Side-chain recognition between a nanobody and a DUF6680 protein

The target was a DUF6680 domain-containing protein from Pseudomonadota: MTGITVSDGLLIAATILGPVAAVQAQKWLERSQNRKERKRMLFQTLMATRAVRGGSNDHVQALNLIELLFDGTNRKDKEVRDAWANYLDFLNEKIPQSEGEARTHFEKGTGLLISLLKAMGKSLGYDFNDVSLKRGVYFPQGHVDESTDQLAIRQGLAKLMKGEKPLDIKVIGS

The starting nanobody was: QVQLQESGGGLVQAGGSLRLSCAASGNIFIIFIMGWYRQAPGKEREFVAAINYFGKTNYADSVKGRFTISRDNAKNTVYLQMNSLKPEDTAVYYCASLDTPYWGQGTQVTVSS

Structure prediction before any mutation:
Amino acid sequence: MTGITVSDGLLIAATILGPVAAVQAQKWLERSQNRKERKRMLFQTLMATRAVRGGSNDHVQALNLIELLFDGTNRKDKEVRDAWANYLDFLNEKIPQSEGEARTHFEKGTGLLISLLKAMGKSLGYDFNDVSLKRGVYFPQGHVDESTDQLAIRQGLAKLMKGEKPLDIKVIGS
Amino acid sequence: QVQLQESGGGLVQAGGSLRLSCAASGNIFIIFIMGWYRQAPGKEREFVAAINYFGKTNYADSVKGRFTISRDNAKNTVYLQMNSLKPEDTAVYYCASLDTPYWGQGTQVTVSS
């Protein structure tokens, strides 16, 4: 009896290859989840420091990692890299010499940073509008119980009193 | 509000050096571009140097190579190191925040020949 039939060969191959394919798919999913989480951390850093920008080493370090983490061929990663390229080009522009040009320059830079943050947020499943991104404050939408709000306020205040986190800046005419 | 206070002006002989400082008080605003302007008697105020928050600089041609602008973001202070001073550098030097337009009161720099 010499028979390993074609049917037996197919069965043996499927029996071995099935678990291997499952392990490979699971490893791919784990790498995908880890990479998505690092993108979230980088986005959170940029969001937390958007009022200070280049005055925060964390902000500058996060900008430098964008091309490393958003390196895929998919549309959302490309949109993030394109927005970063536009912002990087802005950061390399010759700075203006006059007050009027300086105000326009600052507004352009703010718009480009907001565009970058929107692209990153969209890539991660967020849908922020421009006003929310400028304000620097995010609270969960919907029903938030009072103890959760109080804890968030106390943690935010503690960080401000220790100087560990800058205030969100909204200055109207002052 | 942001208040800008200049210091470091004075009288110096030609070829000498001075270092101007401009301290911004009130860390409520992000000041992305700070700069120095000067106004000599009978002339219009002219640009001298500017520096952005990332440290990129821009200089007027007349001072390039002799003046160095720098900033300390932790202290909200900008500096102007003026070397190889010439009598033509005599002026009142003003510190300015360019993106949120605040001006200092000015400090006199006089370069004698």
């Amino acid at each position: 009896m010499t028979g390993i039939t074609v049917s037996d060969g197919l069965l043996i191959a499927a029996t071995i290859l099935g678990p291997v394919a499952a392990v490979q798919a699971q490893k791919w999913l784990e790498r995908s989840q880890n990479r998505k989480e690092r993108k979230r951390m980088l986005f959170q850093t940029l969001m937390a420091t958007r009022a200070v920008r280049g005055g925060s080493n964390d902000h500058v370090q996060a900008l430098n990692l964008i091309e490393l983490l958003f390196d895929g061929t998919n549309r959302k990663d490309k949109e993030v890299r394109d927005a970063w390229a536009n912002y990087l080009d802005f950061l390399n522009e010759k700075i203006p010499q006059s007050e009027g040009e300086a105000r326009t320059h600052f507004e352009k830079g703010t718009g480009l940073l907001i565009s970058l943050l929107k692209a990153m947020g969209k890539s991660l499943g967020y849908d922020f509008n421009d006003v929310s991104l400028k304000r620097g404050v995010y609270f969960p939408q919907g029903h938030v119980d009072e103890s959760t709000d109080q804890l968030a306020i106390r943690q935010g205040l503690a960080k401000l009193m220790k100087g560990e986190k800058p205030l969100d800046i909204k200055v109207i005419g002052s | 509000q942001v208040q800008l206070q200049e210091s470091g002006g004075g009288l110096v002989q030609a070829g000498g050096s001075l270092r101007l400082s401009c301290a911004a008080s009130g860390n409520i605003f992000i000041i992305f571009i700070m700069g120095w302007y000067r106004q000599a008697p009978g002339k219009e105020r002219e640009f001298v140097a500017a520096i952005n928050y990332f440290g990129k600089t821009n200089y007027a041609d007349s001072v390039k190579g002799r003046f160095t602008i720098s900033r300390d973001n932790a202290k909200n202070t900008v500096y102007l190191q003026m070397n190889s001073l010439k009598p033509e550098d005599t002026a009142v030097y003003y510190c300015a925040s360019l993106d949120t337009p605040y001006w200092g009161q000015g400090t006199q720099v006089t370069v004698s020949s």

The site comprised two stretches of the target, Ala51 to Leu63 and Tyr87 to Phe106, each combining helix and loop. Residues are numbered sequentially along each chain, not by an antibody convention. Every structure and effect described here was computed, and none was measured. Each mutant was compared with its parent, the best design at that point.

The first mutant carried Asn52→Phe in CDR2 and was predicted to bind worse. An aromatic ring replaced a small amide, but neither mutant nor parent could be placed reliably on the target, so no contact explained the loss.

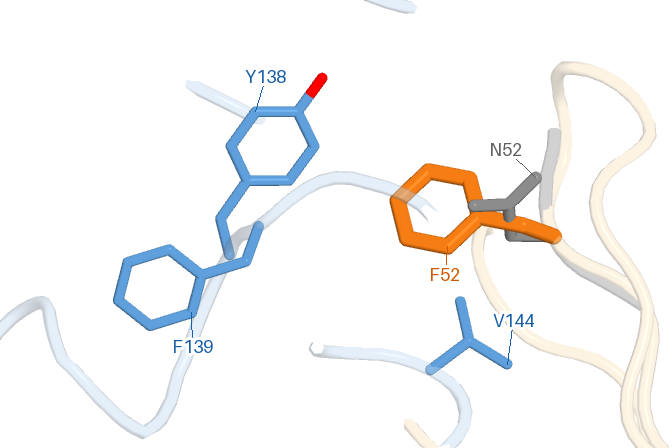
Asn52→Phe with target Tyr138, Phe139 and Val144, showing the old side chain in gray, the new in orange and target residues in blue. The close-ups each come from a single predicted structure, whose polar contacts are dashed; only those that persist from model to model count as bonds in the text.

Ala50→Tyr, also in CDR2, gave a predicted loss. The binding geometry remained uncertain, leaving it unclear whether the added bulk was responsible.

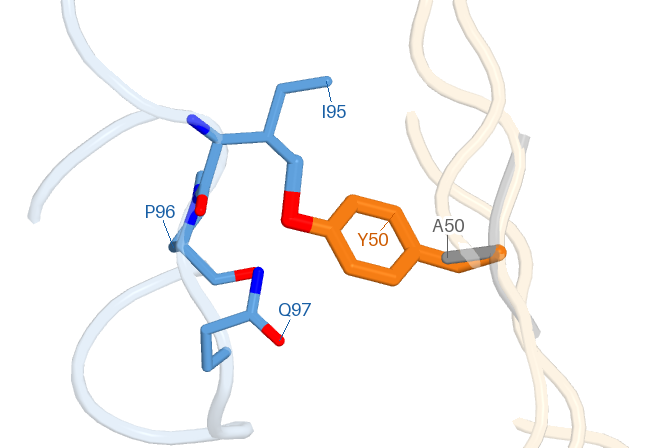
Ala50→Tyr with target Ile95, Pro96 and Gln97.

In CDR1, Phe29→His left predicted binding about the same. The histidine only grazed target Ala51, and the starting design remained the parent.

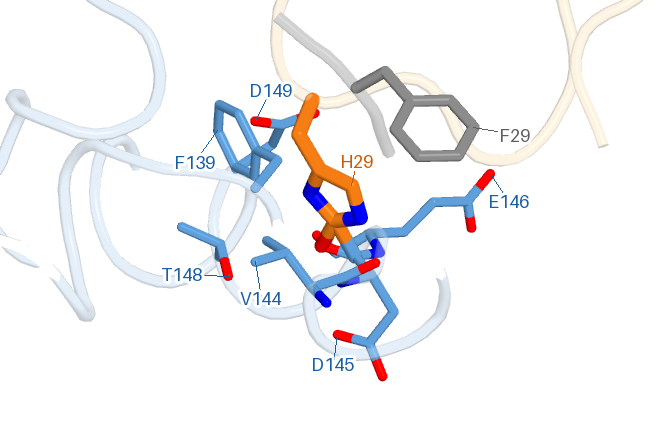
Phe29→His with target Phe139, Val144, Asp145 and Glu146.

Phe32→Tyr, in the same loop, brought a predicted gain and was carried forward. The nanobody now had a defined placement, with Tyr32 against target Phe106. Tyrosine offered the same aromatic ring with a polar tip, although no hydrogen bond appeared that would account for the benefit.

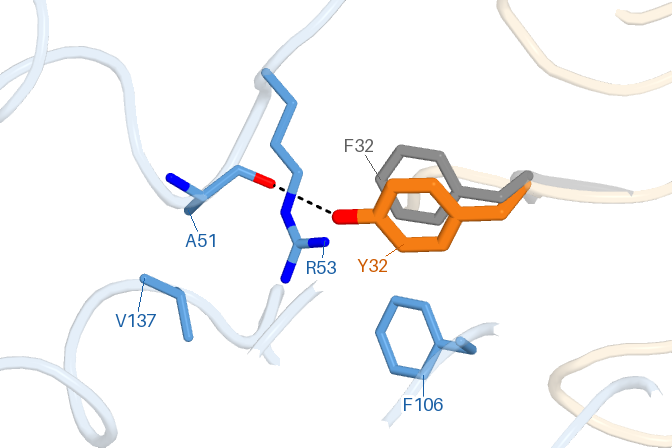
Phe32→Tyr with target Ala51, Arg53, Phe106 and Val137.

With Asp99→Leu in CDR3, the next mutant was predicted to bind better and became the parent. Aspartate had rested on target Phe106, whereas leucine lay against both that ring and target Arg103. A hydrocarbon probably suited this surface better than a carboxylate, which is costly to withdraw from water. The nanobody also shifted: its Phe29 reached target Phe106, its Tyr32 formed hydrogen bonds to target His105 and the Phe106 backbone, and its Ile30 left target Val52.

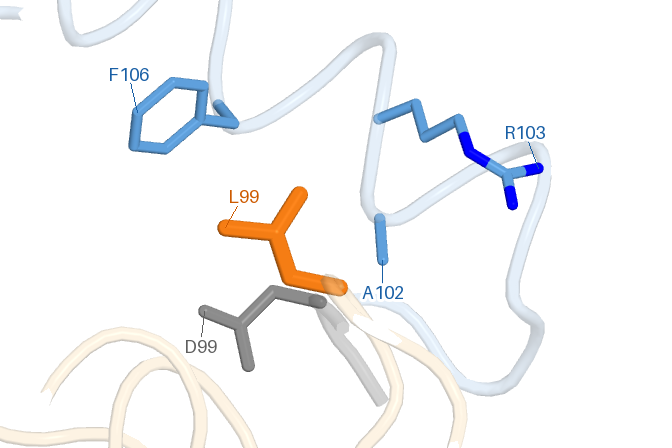
Asp99→Leu with target Ala102, Arg103 and Phe106.

Asn58→Ile in CDR2 caused a large predicted loss. The asparagine had fitted against target Lys94 and Ile95 and formed a hydrogen bond to the Ile95 backbone. An isoleucine side chain cannot make that bond, which may be why the mutant no longer had a reliable placement.

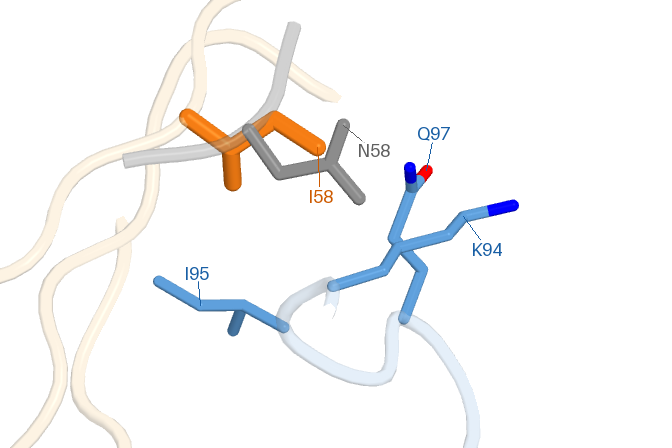
Asn58→Ile with target Lys94, Ile95 and Gln97.

Tyr53→Thr, also in CDR2, produced a predicted gain and was retained. Tyrosine had covered target Arg53 and Gly54, while threonine touched only the glycine. Binder Ile28 and Phe29 also parted from target Phe139, and binder Tyr32 lost its bond to the target Phe106 backbone. These lost contacts did not explain the gain, though a smaller residue may have fitted more easily beside the target loop.

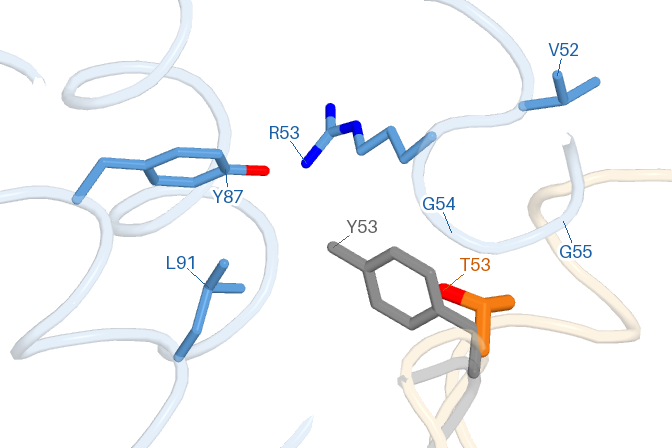
Tyr53→Thr with target Arg53, Gly54, Tyr87 and Leu91.

Gly26→Arg in CDR1 made no appreciable difference to the prediction, and the parent stood. Glycine had lacked a steady partner, whereas arginine reached target Val52. Binder Thr53 gained a hydrogen bond to the target Gly54 backbone and binder Phe54 met target His59, but binder Lys56 lost its packing against target Asn92. The changes apparently balanced or mattered little.

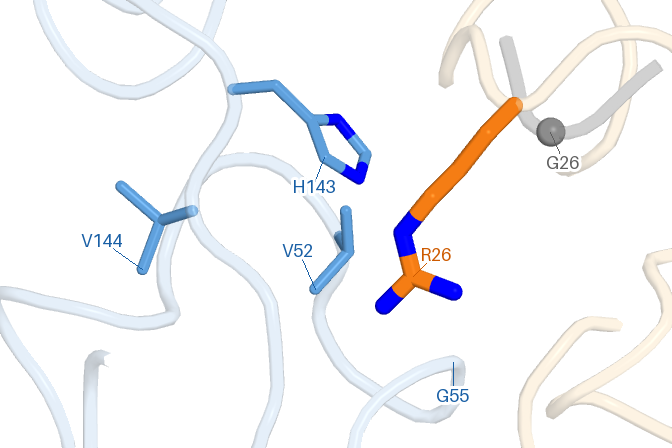
Gly26→Arg with target Val52, Gly55, His143 and Val144.

Phe29→Tyr was likewise predicted to be neutral and was set aside. The ring stayed on target Phe106 but left target Tyr138. Binder Phe54 again met target His59, while binder Tyr32 gave up a hydrogen bond to the target His105 backbone. Either aromatic ring seemed adequate here.

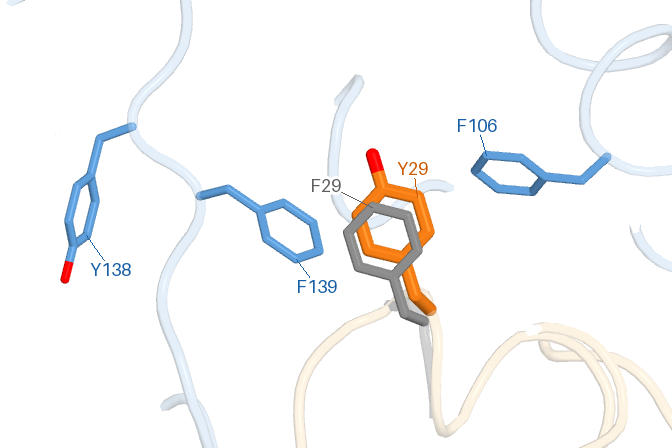
Phe29→Tyr with target Phe106, Tyr138 and Phe139.

A mutant combining Gly26→Arg, Phe29→Tyr and Ile30→Gly was predicted to bind better, and all three edits passed into the parent. Tyr29 lay on target Phe106 and now formed a hydrogen bond to target Arg103. Binder positions 26 and 30 had no persistent partner before or after. Binder Phe54 gained target His59, and binder Tyr32 lost its packing and hydrogen bonds with target His105. Since the first two edits had been neutral singly, glycine may have let CDR1 settle differently, but it was never tested alone and the gain belonged to the combination.

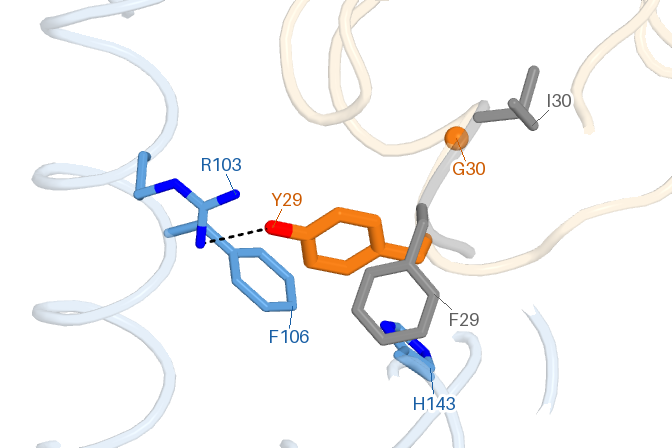
Phe29→Tyr and Ile30→Gly with target Arg103, Phe106 and His143.

Together, Thr53→Tyr, Phe54→Met and Lys56→Arg in CDR2 led to a large predicted loss. The restored tyrosine regained target Arg53 and formed a hydrogen bond to target Tyr87. Phenylalanine, however, had nestled among target Arg53, Gly54, His59, Val60 and Leu91, and methionine kept only Val60 and Leu91. Arginine preserved lysine's bond to the target Asn92 backbone but lost target Ile95. The nanobody shifted, with its Ile28 leaving target Ala51 and Val52 and its Tyr29 leaving target Phe106. Removal of the Phe54 ring was a plausible cause, though this mutant could not isolate it.

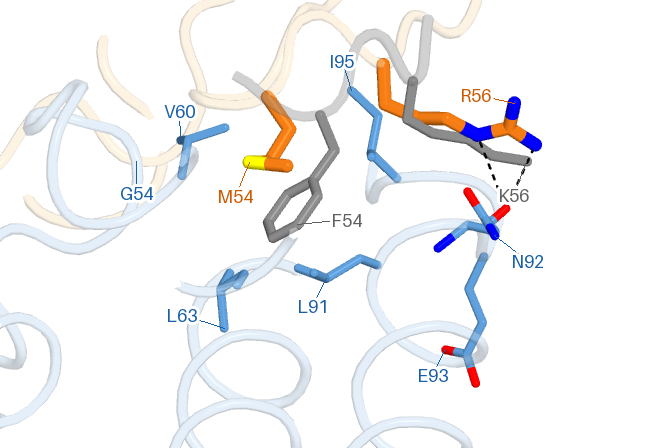
Phe54→Met and Lys56→Arg with target Val60, Leu91, Asn92 and Ile95.

The mutant bearing Tyr32→Arg, Asn52→Asp and Pro101→Ser was predicted to bind far worse. Each position kept its target partner: Arg32 lay on Phe106, Asp52 on Ile95, and Ser101 formed a hydrogen bond to Glu99, where proline had packed. Placing charges against nonpolar side chains may have been costly, and the same packing by binder Ile28 and Tyr29 disappeared. No single edit could be blamed.

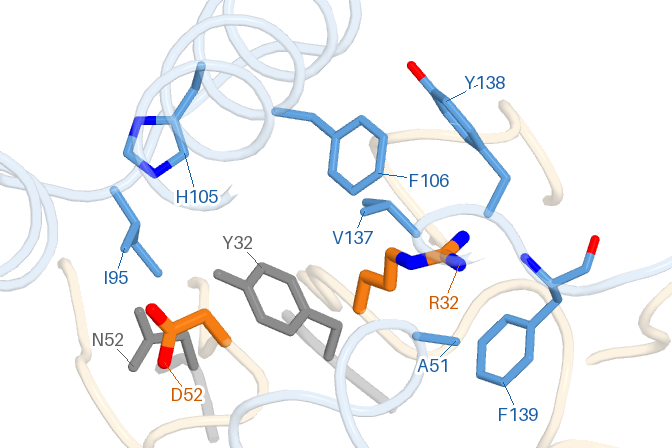
Tyr32→Arg and Asn52→Asp with target Ile95, His105 and Phe106.

From Phe54→Asp alone came a large predicted loss. Aspartate touched target Gly54 and formed a hydrogen bond to its backbone, but abandoned target Arg53, His59, Val60 and Leu91. The Ile28 and Tyr29 packing in CDR1 was again disrupted. The new bond was apparently poor compensation for removing a ring from a partly hydrophobic pocket.

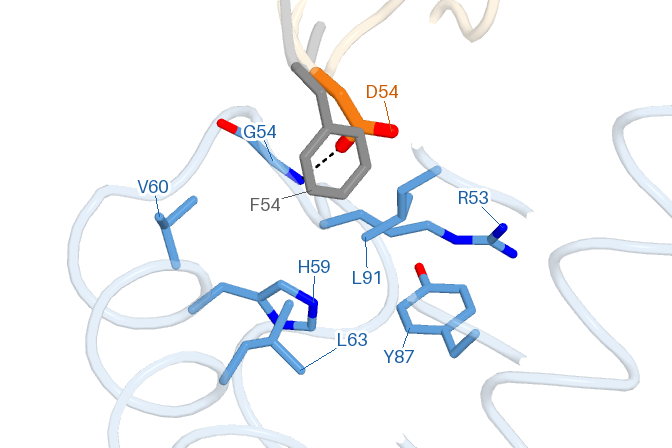
Phe54→Asp with target Arg53, Gly54, His59, Val60 and Leu91.

After Tyr59→Trp, predicted binding was essentially unchanged, and the edit was not kept. Both rings merely brushed target Gln97, consistent with a position at the rim. A salt bridge appeared between binder Arg26 and target Asp149 without evident benefit.

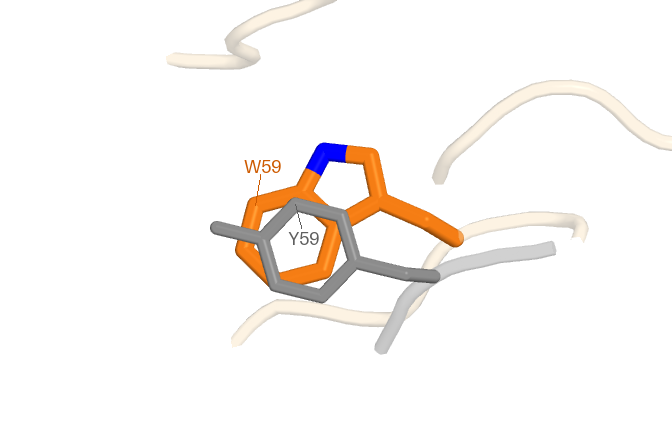
Tyr59→Trp, with no target residue near enough to be drawn.

Asn58→Thr resulted in a large predicted loss. Threonine still touched target Ile95 but lost the bond to its backbone and the contact with target Lys94. The nanobody moved, shedding the parent's packing at its Ile28 and Tyr29. Both isoleucine and the polar threonine had thus fared poorly, suggesting that the reach and geometry of the amide mattered more than polarity alone.

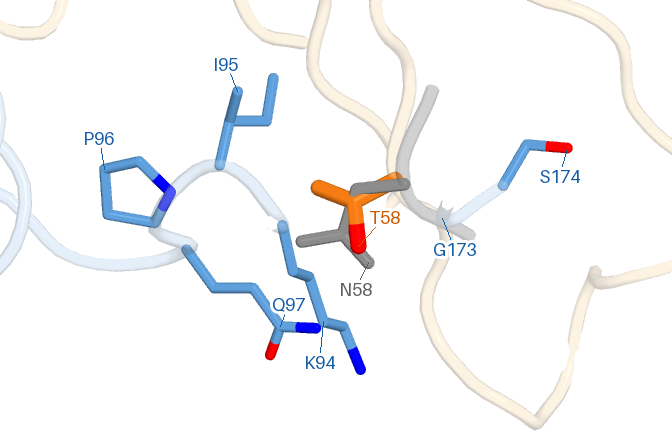
Asn58→Thr with target Lys94, Ile95, Pro96 and Gln97.

The best design carried Gly26→Arg, Phe29→Tyr, Ile30→Gly, Phe32→Tyr, Tyr53→Thr and Asp99→Leu. Its interface was modelled with confidence, and it was predicted to bind far better than the starting nanobody. Its sequence was: QVQLQESGGGLVQAGGSLRLSCAASRNIYGIYIMGWYRQAPGKEREFVAAINTFGKTNYADSVKGRFTISRDNAKNTVYLQMNSLKPEDTAVYYCASLLTPYWGQGTQVTVSS

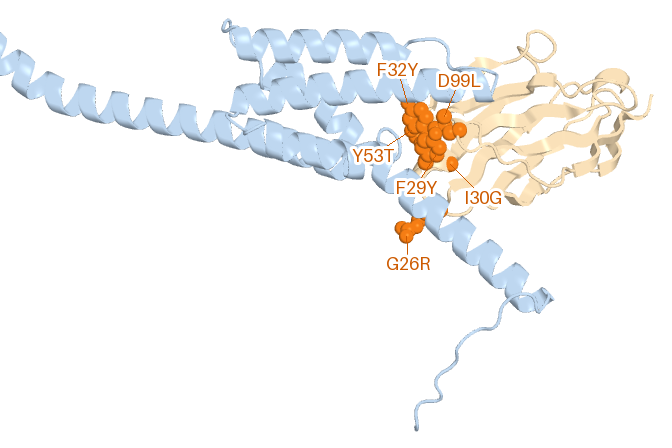
The final complex, with the target in pale blue, the binder in pale orange and side chains that differ from the start as orange spheres.

Around target Phe106 and Arg103, the predictions favored aromatic and aliphatic binder residues: tyrosine at 32, leucine at 99, and tyrosine at 29 when accompanied by Arg26 and Gly30. In CDR2 they favored phenylalanine at 54 against target His59, Val60 and Leu91, the compact threonine at 53, and asparagine at 58 bonded to the target Ile95 backbone. Binder Ile28 on target Ala51 and Val52, and hydrogen bonds from binder Tyr37, Lys56 and Asn73 to the target backbone, extended the modelled interface, although none was tested singly.

The predictions disfavored charge against the target's nonpolar patches, removal of the ring at binder position 54, and replacement of the amide at 58. An added hydrogen bond or salt bridge did not by itself ensure a predicted gain.